Shaping a minibinder against a Glossina cystatin domain-containing protein

The binder covers a largely nonpolar surface of the target, a cystatin domain-containing protein from Glossina. This surface takes in a hydrophobic N-terminal helix, a second helix that mixes charged and nonpolar side chains, and the neighbouring strands.

Target sequence: MFNLKILIFIITVLAIGRGEQAFRTRARRYMDSIVEIENFVAAETQLKNSLTRIAATTGPKYRLARVNTAYTATGTGTMTKYNADLFDEHNKIKHCSITLWSRPWLENEIEVTFECDGEDIIVRKYNG

Starting binder, a helical design of 93 residues: NIFKEMERKFDELVERAQREGRGLTRREAREFLRELFRRVEEEAASRGPKALRDAREAIEEARRIFEEFDFTPEELVEFIYEVIFQLYWQFLQ

This is the structural model for those sequences.
């Protein structure tokens, strides 16, 4: 299953349905908002909190081994992309791309997408 | 990087349409997307077979959405900026 497919479809459909002026302004500036995060302490804390919340509820039961890189972008909400190593419940390392998408106006504010090597995409949502 | 280059090219396409007092046409959008997808596949191929496979799946989904919806000119512009962003987001390592 393919994370970009889901994100493109959801964003495009929601954006078309919500009014064009705010959407146009956001879309043009979206690319320029991408910033690499250099302060891994805050980035690691944010990811650990999400992993803990997901492990305690729906799963999967992943734990953070390390963050390799992290990026943030601002547009429709705030997106953070982590390239990170995770431990699964068998203590095996998984190399993952993880997107955390915060949209504070939604009932389920936080959407987390896991794209780990050799595995299908996993999407989880929860109230932040 | 190719995504910022393609964004700049798309900016020019949109600005030209504005100077000519018209909206972006579906033909212009399709031609731009074809070139964008070609450039993205080239970049993905240089990264390896998994990246290429993932890029092709993303490209096919973007093409499917483009063909499925009857976009206004303004919606075409927003859609293409979003496609560029989402492909770039996927390529960040």
């Amino acid at each position: 299953m393919f994370n970009l497919k889901i994100l493109i479809f959801i964003i495009t459909v929601l954006a078309i349905g919500r009014g064009e002026q705010a959407f146009r302004t956001r879309a043009r500036r979206y690319m320029d908002s991408i910033v690499e995060i250099e302060n891994f302490v805050a980035a690691e804390t944010q990811l650990k909190n999400s992993l803990t919340r997901i492990a305690a509820t729906t799963g999967p039961k992943y734990r953070l081994a390390r963050v390799n890189t992290a990026y943030t972008a601002t547009g429709t909400g705030t997106m953070t992309k982590y390239n990170a190593d995770l431990f699964d419940e068998h203590n095996k390392i998984k190399h993952c791309s993880i997107t955390l998408w915060s949209r504070p106006w939604l009932e389920n504010e936080i959407e987390v997408t896991f794209e780990c090597d050799g595995e299908d995409i996993i999407v989880r949502k929860y109230n932040g | 990087n190719i995504f910022k280059e393609m964004e700049r090219k798309f900016d020019e396409l949109v600005e030209r349409a504005q100077r000519e007092g018209r909206g972006l046409t579906r033909r212009e959008a399709r031609e731009f997307l074809r070139e964008l997808f070609r450039r993205v596949e080239e970049e993905a191929a240089s990264r390896g077979p998994k990246a290429l496979r993932d890029a092709r799946e993303a490209i096919e989904e973007a093409r499917r959405i483009f063909e499925e919806f009857d976009f206004t000119p303004e919606e075409l512009v927003e859609f293409i900026y979003e496609v560029i962003f989402q492909l770039y987001w996927q390529f960040l390592q």

At the start, the binder's fourth helix supplies most of the contacts, with help from its first and third helices and its C-terminal tail. All structures here are computed, and each outcome reflects a prediction model's assessment of the interface rather than a measurement. Each variant is made from, and compared with, the best design so far, called the reference.

1. What do E7L and Q93D do to the starting design? Result: The calculation favors the pair, and this variant becomes the reference. Binder Glu7, in the first helix, lies against target Met31 but close to the like-charged Asp32. Leucine keeps Met31 and adds target Arg28, plausibly trading repulsion for packing. In the binder's tail, Asp93 makes the same backbone hydrogen bonds to target Thr69 and Tyr71 as glutamine does. Neither mutation is tested alone.

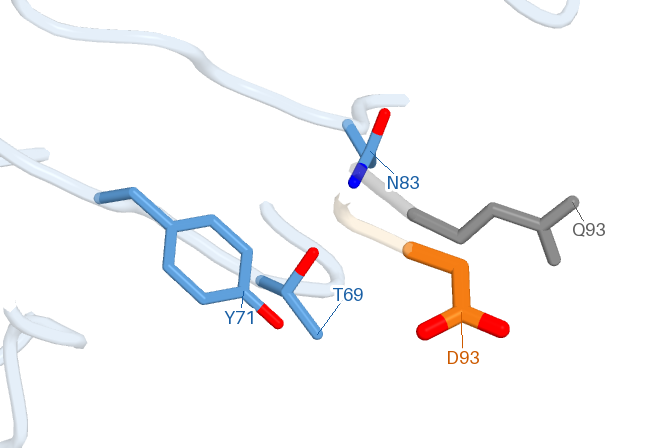
Q93D beside target Thr69, Tyr71 and Asn83, with the old side chain gray, the new one orange and target residues blue. The close-ups each come from a single predicted structure, whose polar contacts are dashed; the discussion ignores those that don't recur across predictions.

2. How do E78D and L92F fare? Result: They are strongly disfavored, and the model cannot place the binder reliably. In the reference, Glu78 of the fourth helix touches target Phe23 and Arg24 and hydrogen-bonds to the Thr25 backbone. Binder Leu92 rests on target Ile34 and Tyr71, with backbone bonds to Lys81 and Asn83. The shorter acid may lose reach, or the ring may crowd the tail.

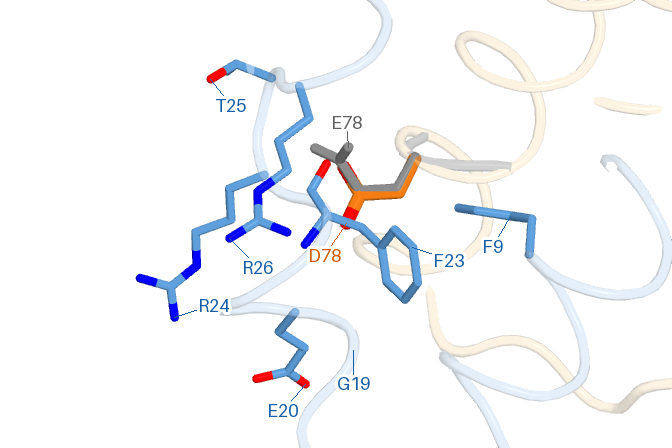
E78D laid onto the reference pose, near target Phe23, Arg24 and Thr25.

3. What follows from D11A with I65L? Result: The calculation strongly disfavors this variant and finds no dependable pose. Alanine cannot make the salt bridge that joins binder Asp11 to target Arg28. Leucine changes the branching of binder Ile65, which fits against target Ile6 and Ile10 from the third helix. Either change could be responsible.

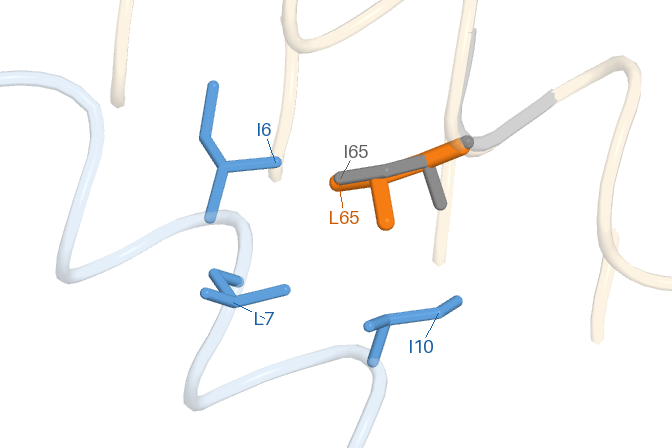
I65L laid onto the reference pose, near target Ile6, Leu7 and Ile10.

4. What happens with K50R, E78D, Y81E and I84L? Result: The set is favored, and all four carry forward. Binder Tyr81 only leans on target Arg28, whereas Glu81 adds a salt bridge, a plausible source of the gain. Binder Arg50 preserves the salt bridge to target Asp117, and Leu84 stays on target Met31. Binder Asp78 retains only target Arg24, so the shorter acid is tolerable in this company.

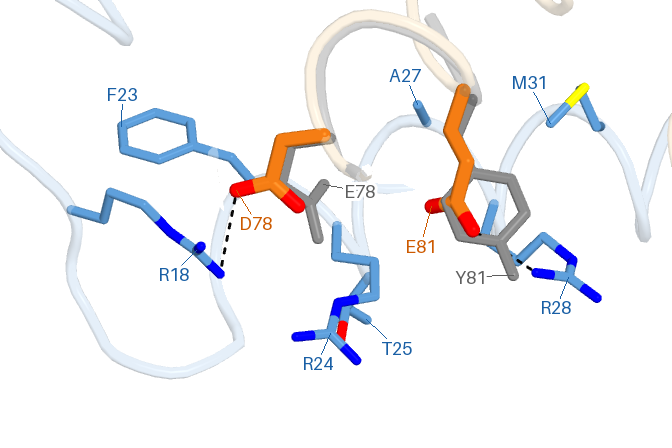
E78D and Y81E with target Phe23, Arg24, Thr25 and Arg28.

5. Where do E74W and E82M lead? Result: The variant is disfavored. Binder position 74 has no steady partner before or after. Binder Glu82 touches target Phe9 and Ala27 and pairs with Arg26, while methionine lies against Phe9, Ile10 and Val13 in a shifted pose. The added nonpolar contact may not repay the lost salt bridge.

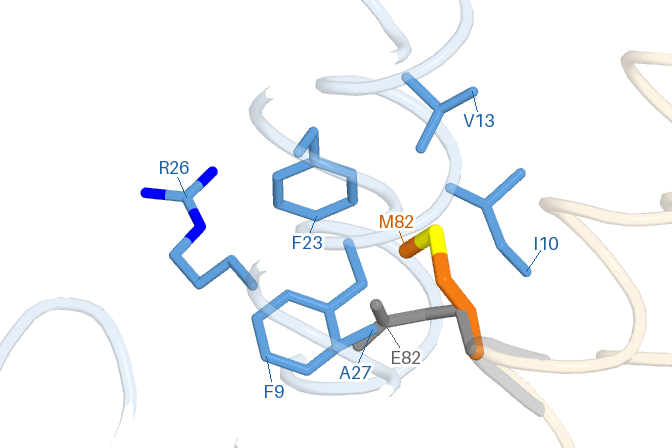
E82M among target Phe9, Ile10, Val13 and Arg26.

6. How does the calculation judge F69R with E82A? Result: It favors them, making this the new reference. In a binder loop, Arg69 takes over phenylalanine's contact with target Leu14. Binder Ala82 keeps only target Phe9, so the Arg26 salt bridge is dispensable here. The pose shifts, and binder Phe85, Tyr88 and Trp89 gain target Ile34, Met31 and Thr72, respectively. A small residue at 82 may let the fourth helix settle better.

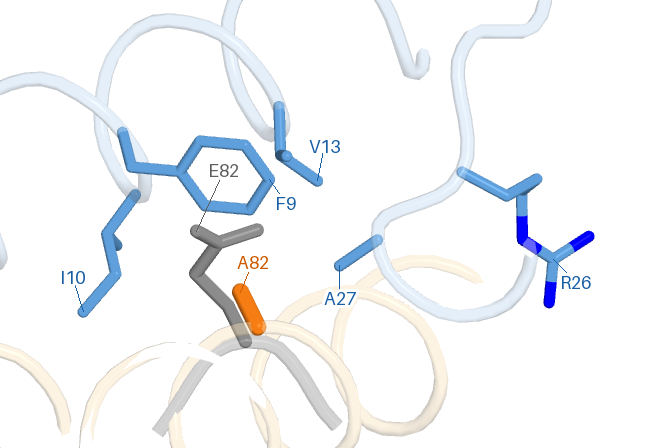
E82A with target Phe9, Arg26 and Ala27.

7. What about E57I, E61D, E81T and A82L? Result: This combination is disfavored. In the binder's third helix, Ile57 only grazes target Asn3, and Asp61 trades target Ile6 for Asn3, bonding to its backbone. Binder Thr81 loses the salt bridge to target Arg28, while Leu82 reaches target Ile10 and Val13, as methionine does. Lost charge pairing and renewed bulk at 82 are both plausible costs.

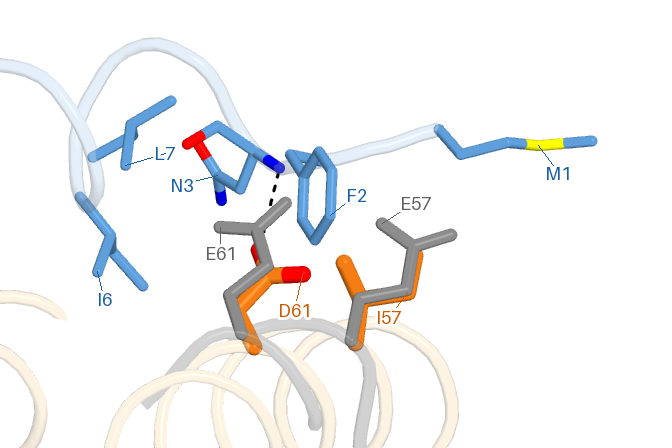
E61D and E57I near target Phe2, Asn3 and Ile6.

8. What is the effect of F85V and Q86E? Result: The pair is heavily disfavored, leaving the binder's placement uncertain. Binder Phe85 sits among target Phe9, Tyr30, Met31, Ile34 and Met79, a nonpolar cluster that valine is probably too small to fill. Glutamate also puts a charge where binder Gln86 meets the hydrophobic target Ile6.

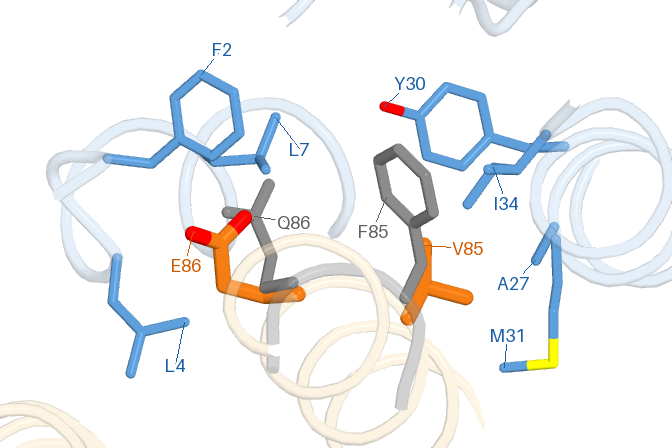
F85V and Q86E with target Tyr30, Met31 and Ile34.

9. How do E57D and V83A compare with the reference? Result: The calculation disfavors them. Neither binder position has a steady target contact in the reference, and afterward Ala83 merely brushes target Ile10. The pose moves, adding contacts with target Phe2 and Ile10 but breaking the salt bridge from binder Arg50 to target Asp117. Contacts at the mutated sites do not explain the outcome.

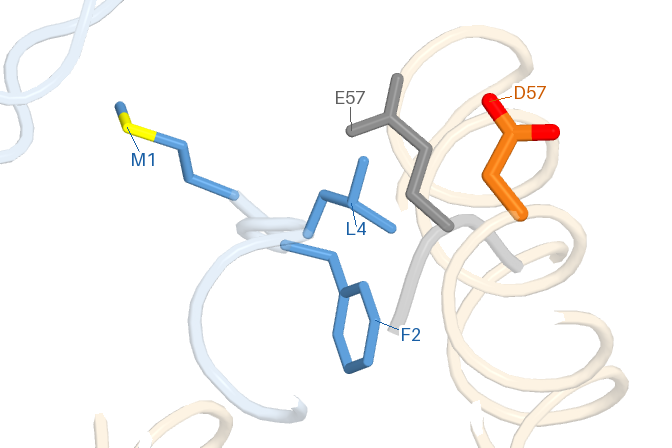
E57D near target Met1, Phe2 and Leu4.

10. What comes of E74Y, Q86M, Q90T and L92Y? Result: Together they are strongly disfavored, with no trustworthy pose. In the reference, binder Glu74 hardly reaches the target, Gln86 touches target Ile6, and Gln90 makes a backbone bond to target Lys81. As in variant 2, a ring replaces binder Leu92, which hints at limited room beside target Ile34 and Tyr71.

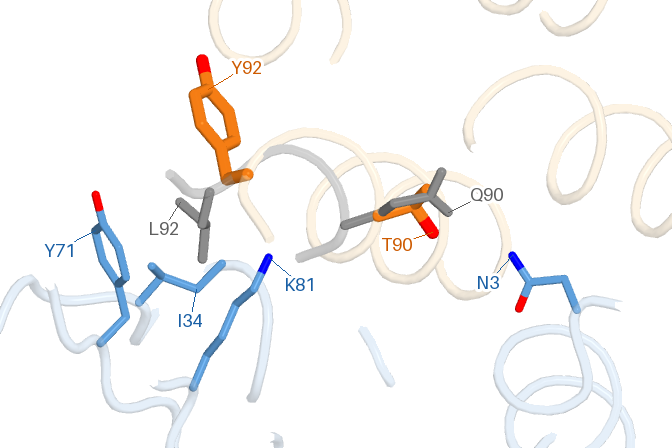
L92Y and Q90T laid onto the reference pose, near target Ile34, Tyr71 and Lys81.

11. What do F71Q and D78E bring? Result: The variant is disfavored. Binder loop residue 71 loses its faint touch on target Leu14, while residue 78 goes from skimming target Val13 to resting on Ile16. As in variant 9, the pose shifts and the salt bridge to target Asp117 breaks, which may outweigh the new contact.

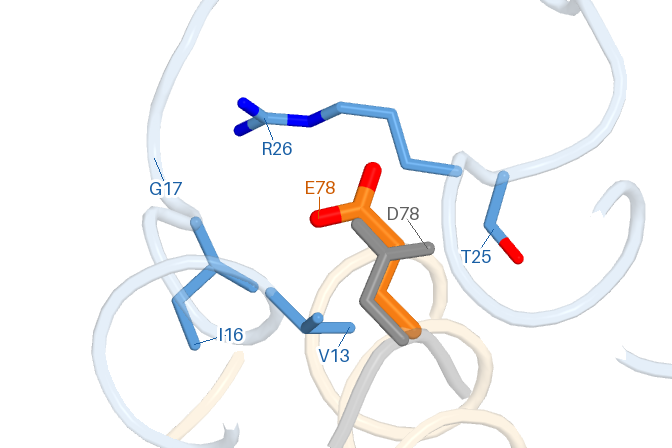
D78E near target Val13, Ile16 and Gly17.

12. How does R69W with F85V turn out? Result: The calculation disfavors it by a wide margin and settles on no reliable arrangement. Tryptophan puts a bulky ring where binder Arg69 meets target Leu14, and valine again removes the binder's Phe85 ring from its nonpolar cluster. The parallel with variant 8 points toward F85V without isolating it.

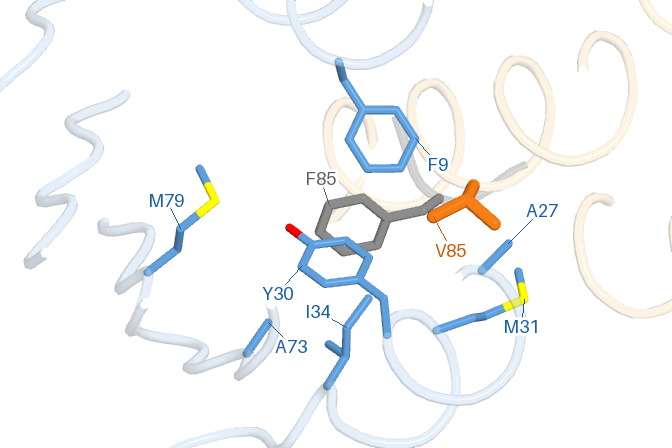
F85V among target Phe9, Tyr30, Met31, Ile34 and Met79.

13. What happens under E81Y, L84I, Q86L and D93Q? Result: This set is strongly disfavored. Binder Ile84 and Leu86 keep target Met31 and Ile6, respectively, and Gln93 adds a backbone bond to target Thr69. Binder Tyr81 touches target Ala27 and Arg28 but forfeits the salt bridge, and binder Trp89 exchanges target Ile34 for Tyr71. The lost charge pair may contribute, though the contacts only partly explain so large a drop.

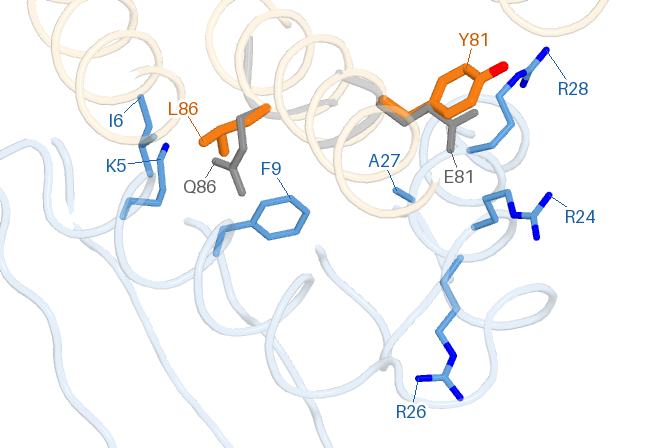
E81Y and Q86L with target Ile6, Ala27 and Arg28.

14. How do L7Q and W89S perform? Result: They are sharply disfavored, and the predicted placement becomes unreliable. Binder Trp89 spans target Ile34, Thr72, Ala73, Met79, Thr80 and Lys81 and hydrogen-bonds to Thr99. Serine is unlikely to cover that surface. Glutamine also makes the binder's Leu7 contact with target Arg28 and Met31 more polar.

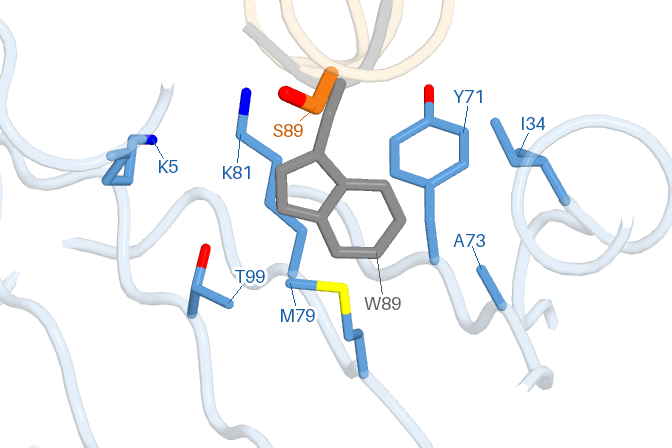
W89S laid onto the reference pose, near target Ile34, Met79, Lys81 and Thr99.

15. What do R69M, E81D, Q86F and W89F do together? Result: The calculation strongly disfavors them and leaves the pose unresolved. Phenylalanine keeps binder position 89 aromatic but is smaller and lacks the ring NH that can bond to target Thr99. The other mutations alter side chains facing target Leu14, Arg28 and Ile6, so the cause remains open.

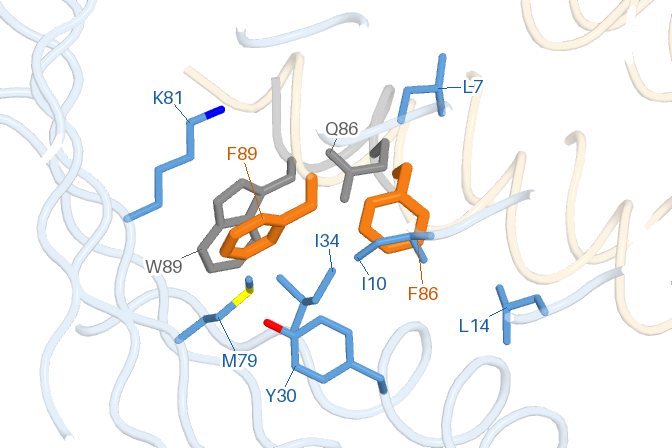
W89F and Q86F with target Ile10, Ile34, Met79 and Lys81.

16. Where does I65D with E81D stand? Result: It is strongly disfavored. Binder Asp81 keeps the salt bridge to target Arg28 and adds a hydrogen bond to Thr25. Binder Asp65, however, loses isoleucine's contact with target Ile10, and the pose shifts. Placing a charge opposite the target's hydrophobic helix seems the likelier cost.

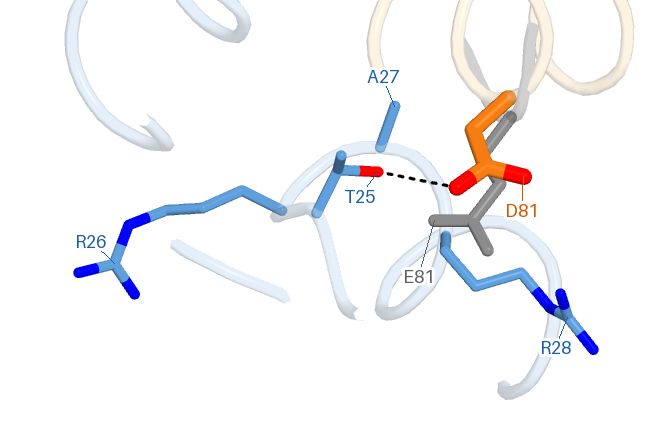
E81D beside target Thr25 and Arg28.

17. What is the outcome of W89F and L92A? Result: The pair is heavily disfavored, with no credible pose. Both mutations shrink binder side chains that cover target Ile34 and the strands, Trp89 around Met79 and Thr99, and Leu92 at Tyr71. Thinner packing there may also loosen the nearby backbone hydrogen bonds.

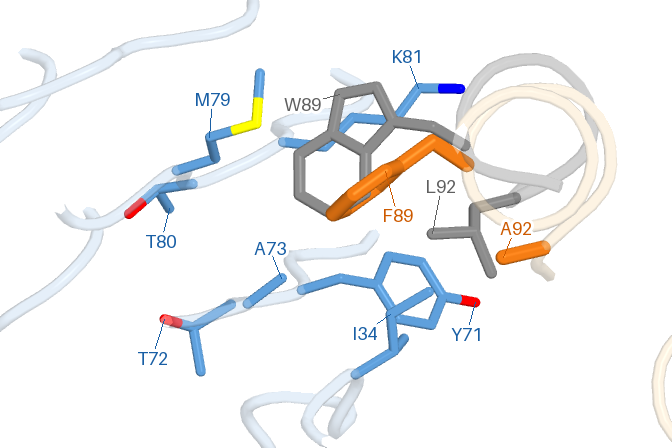
W89F and L92A laid onto the reference pose, near target Ile34, Tyr71, Met79 and Lys81.

18. How do Y88R and D93Q fare? Result: The calculation strongly disfavors them and cannot seat the binder with confidence. Arginine brings a charge to where binder Tyr88 lies on target Met31 and Ile34. Binder residue 93 makes a backbone bond to target Tyr71 as either aspartate or glutamine in earlier designs. That casts more suspicion on Y88R, though it does not clear D93Q.

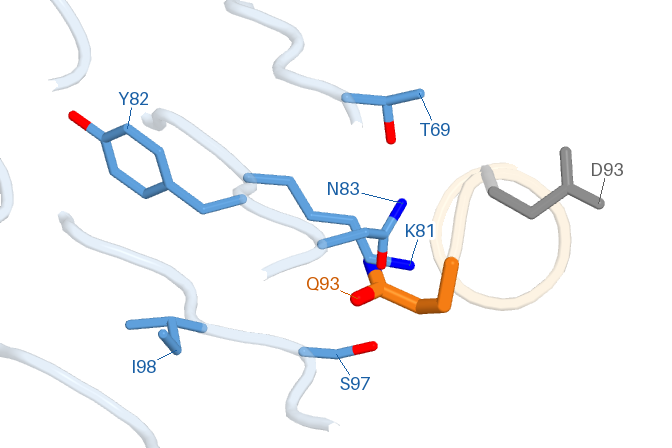
D93Q laid onto the reference pose, near target Thr69, Lys81 and Asn83.

The best design overall is variant 6, which carries E7L, K50R, F69R, E78D, Y81E, E82A, I84L and Q93D. The calculation favors it greatly over the start and predicts its interface with confidence.

Final sequence: NIFKEMLRKFDELVERAQREGRGLTRREAREFLRELFRRVEEEAASRGPRALRDAREAIEEARRIFEERDFTPEELVDFIEAVLFQLYWQFLD

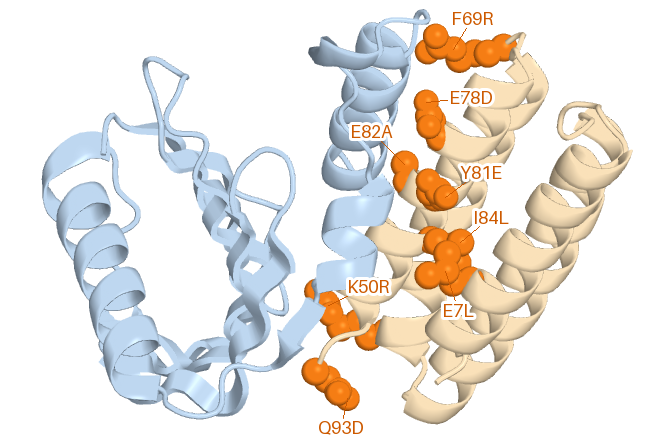
The whole final complex, with the target pale blue, the binder pale orange and side chains that differ from the start as orange spheres.

What does this target want from a binder? Because mutations always come in groups, each preference is an inference. The predictions favor an aromatic core on the binder's fourth helix: Phe85 among target Phe9, Tyr30, Met31, Ile34 and Met79, Tyr88 on target Met31 and Ile34, and Trp89 across the strands with a hydrogen bond to target Thr99. Beside this core they favor leucine at binder position 92 and a C-terminal stretch that makes backbone bonds to target Tyr71, Lys81 and Asn83.

Around the core, the favored binder offers acids at 11 and 81 to target Arg28 and a basic residue at 50 to target Asp117. It has nonpolar side chains at 7 and 84 for target Met31, isoleucine at 65 for target Ile10, and a small residue at 82 beside target Phe9.

The predictions weigh against shrinking binder Phe85 or Trp89, replacing Leu92 with a ring or with alanine, placing a large nonpolar residue at 82, and introducing charge at 65, 86 or 88. Binder positions with little direct contact also call for care, since variants that change them can shift the modelled pose and lose a salt bridge elsewhere.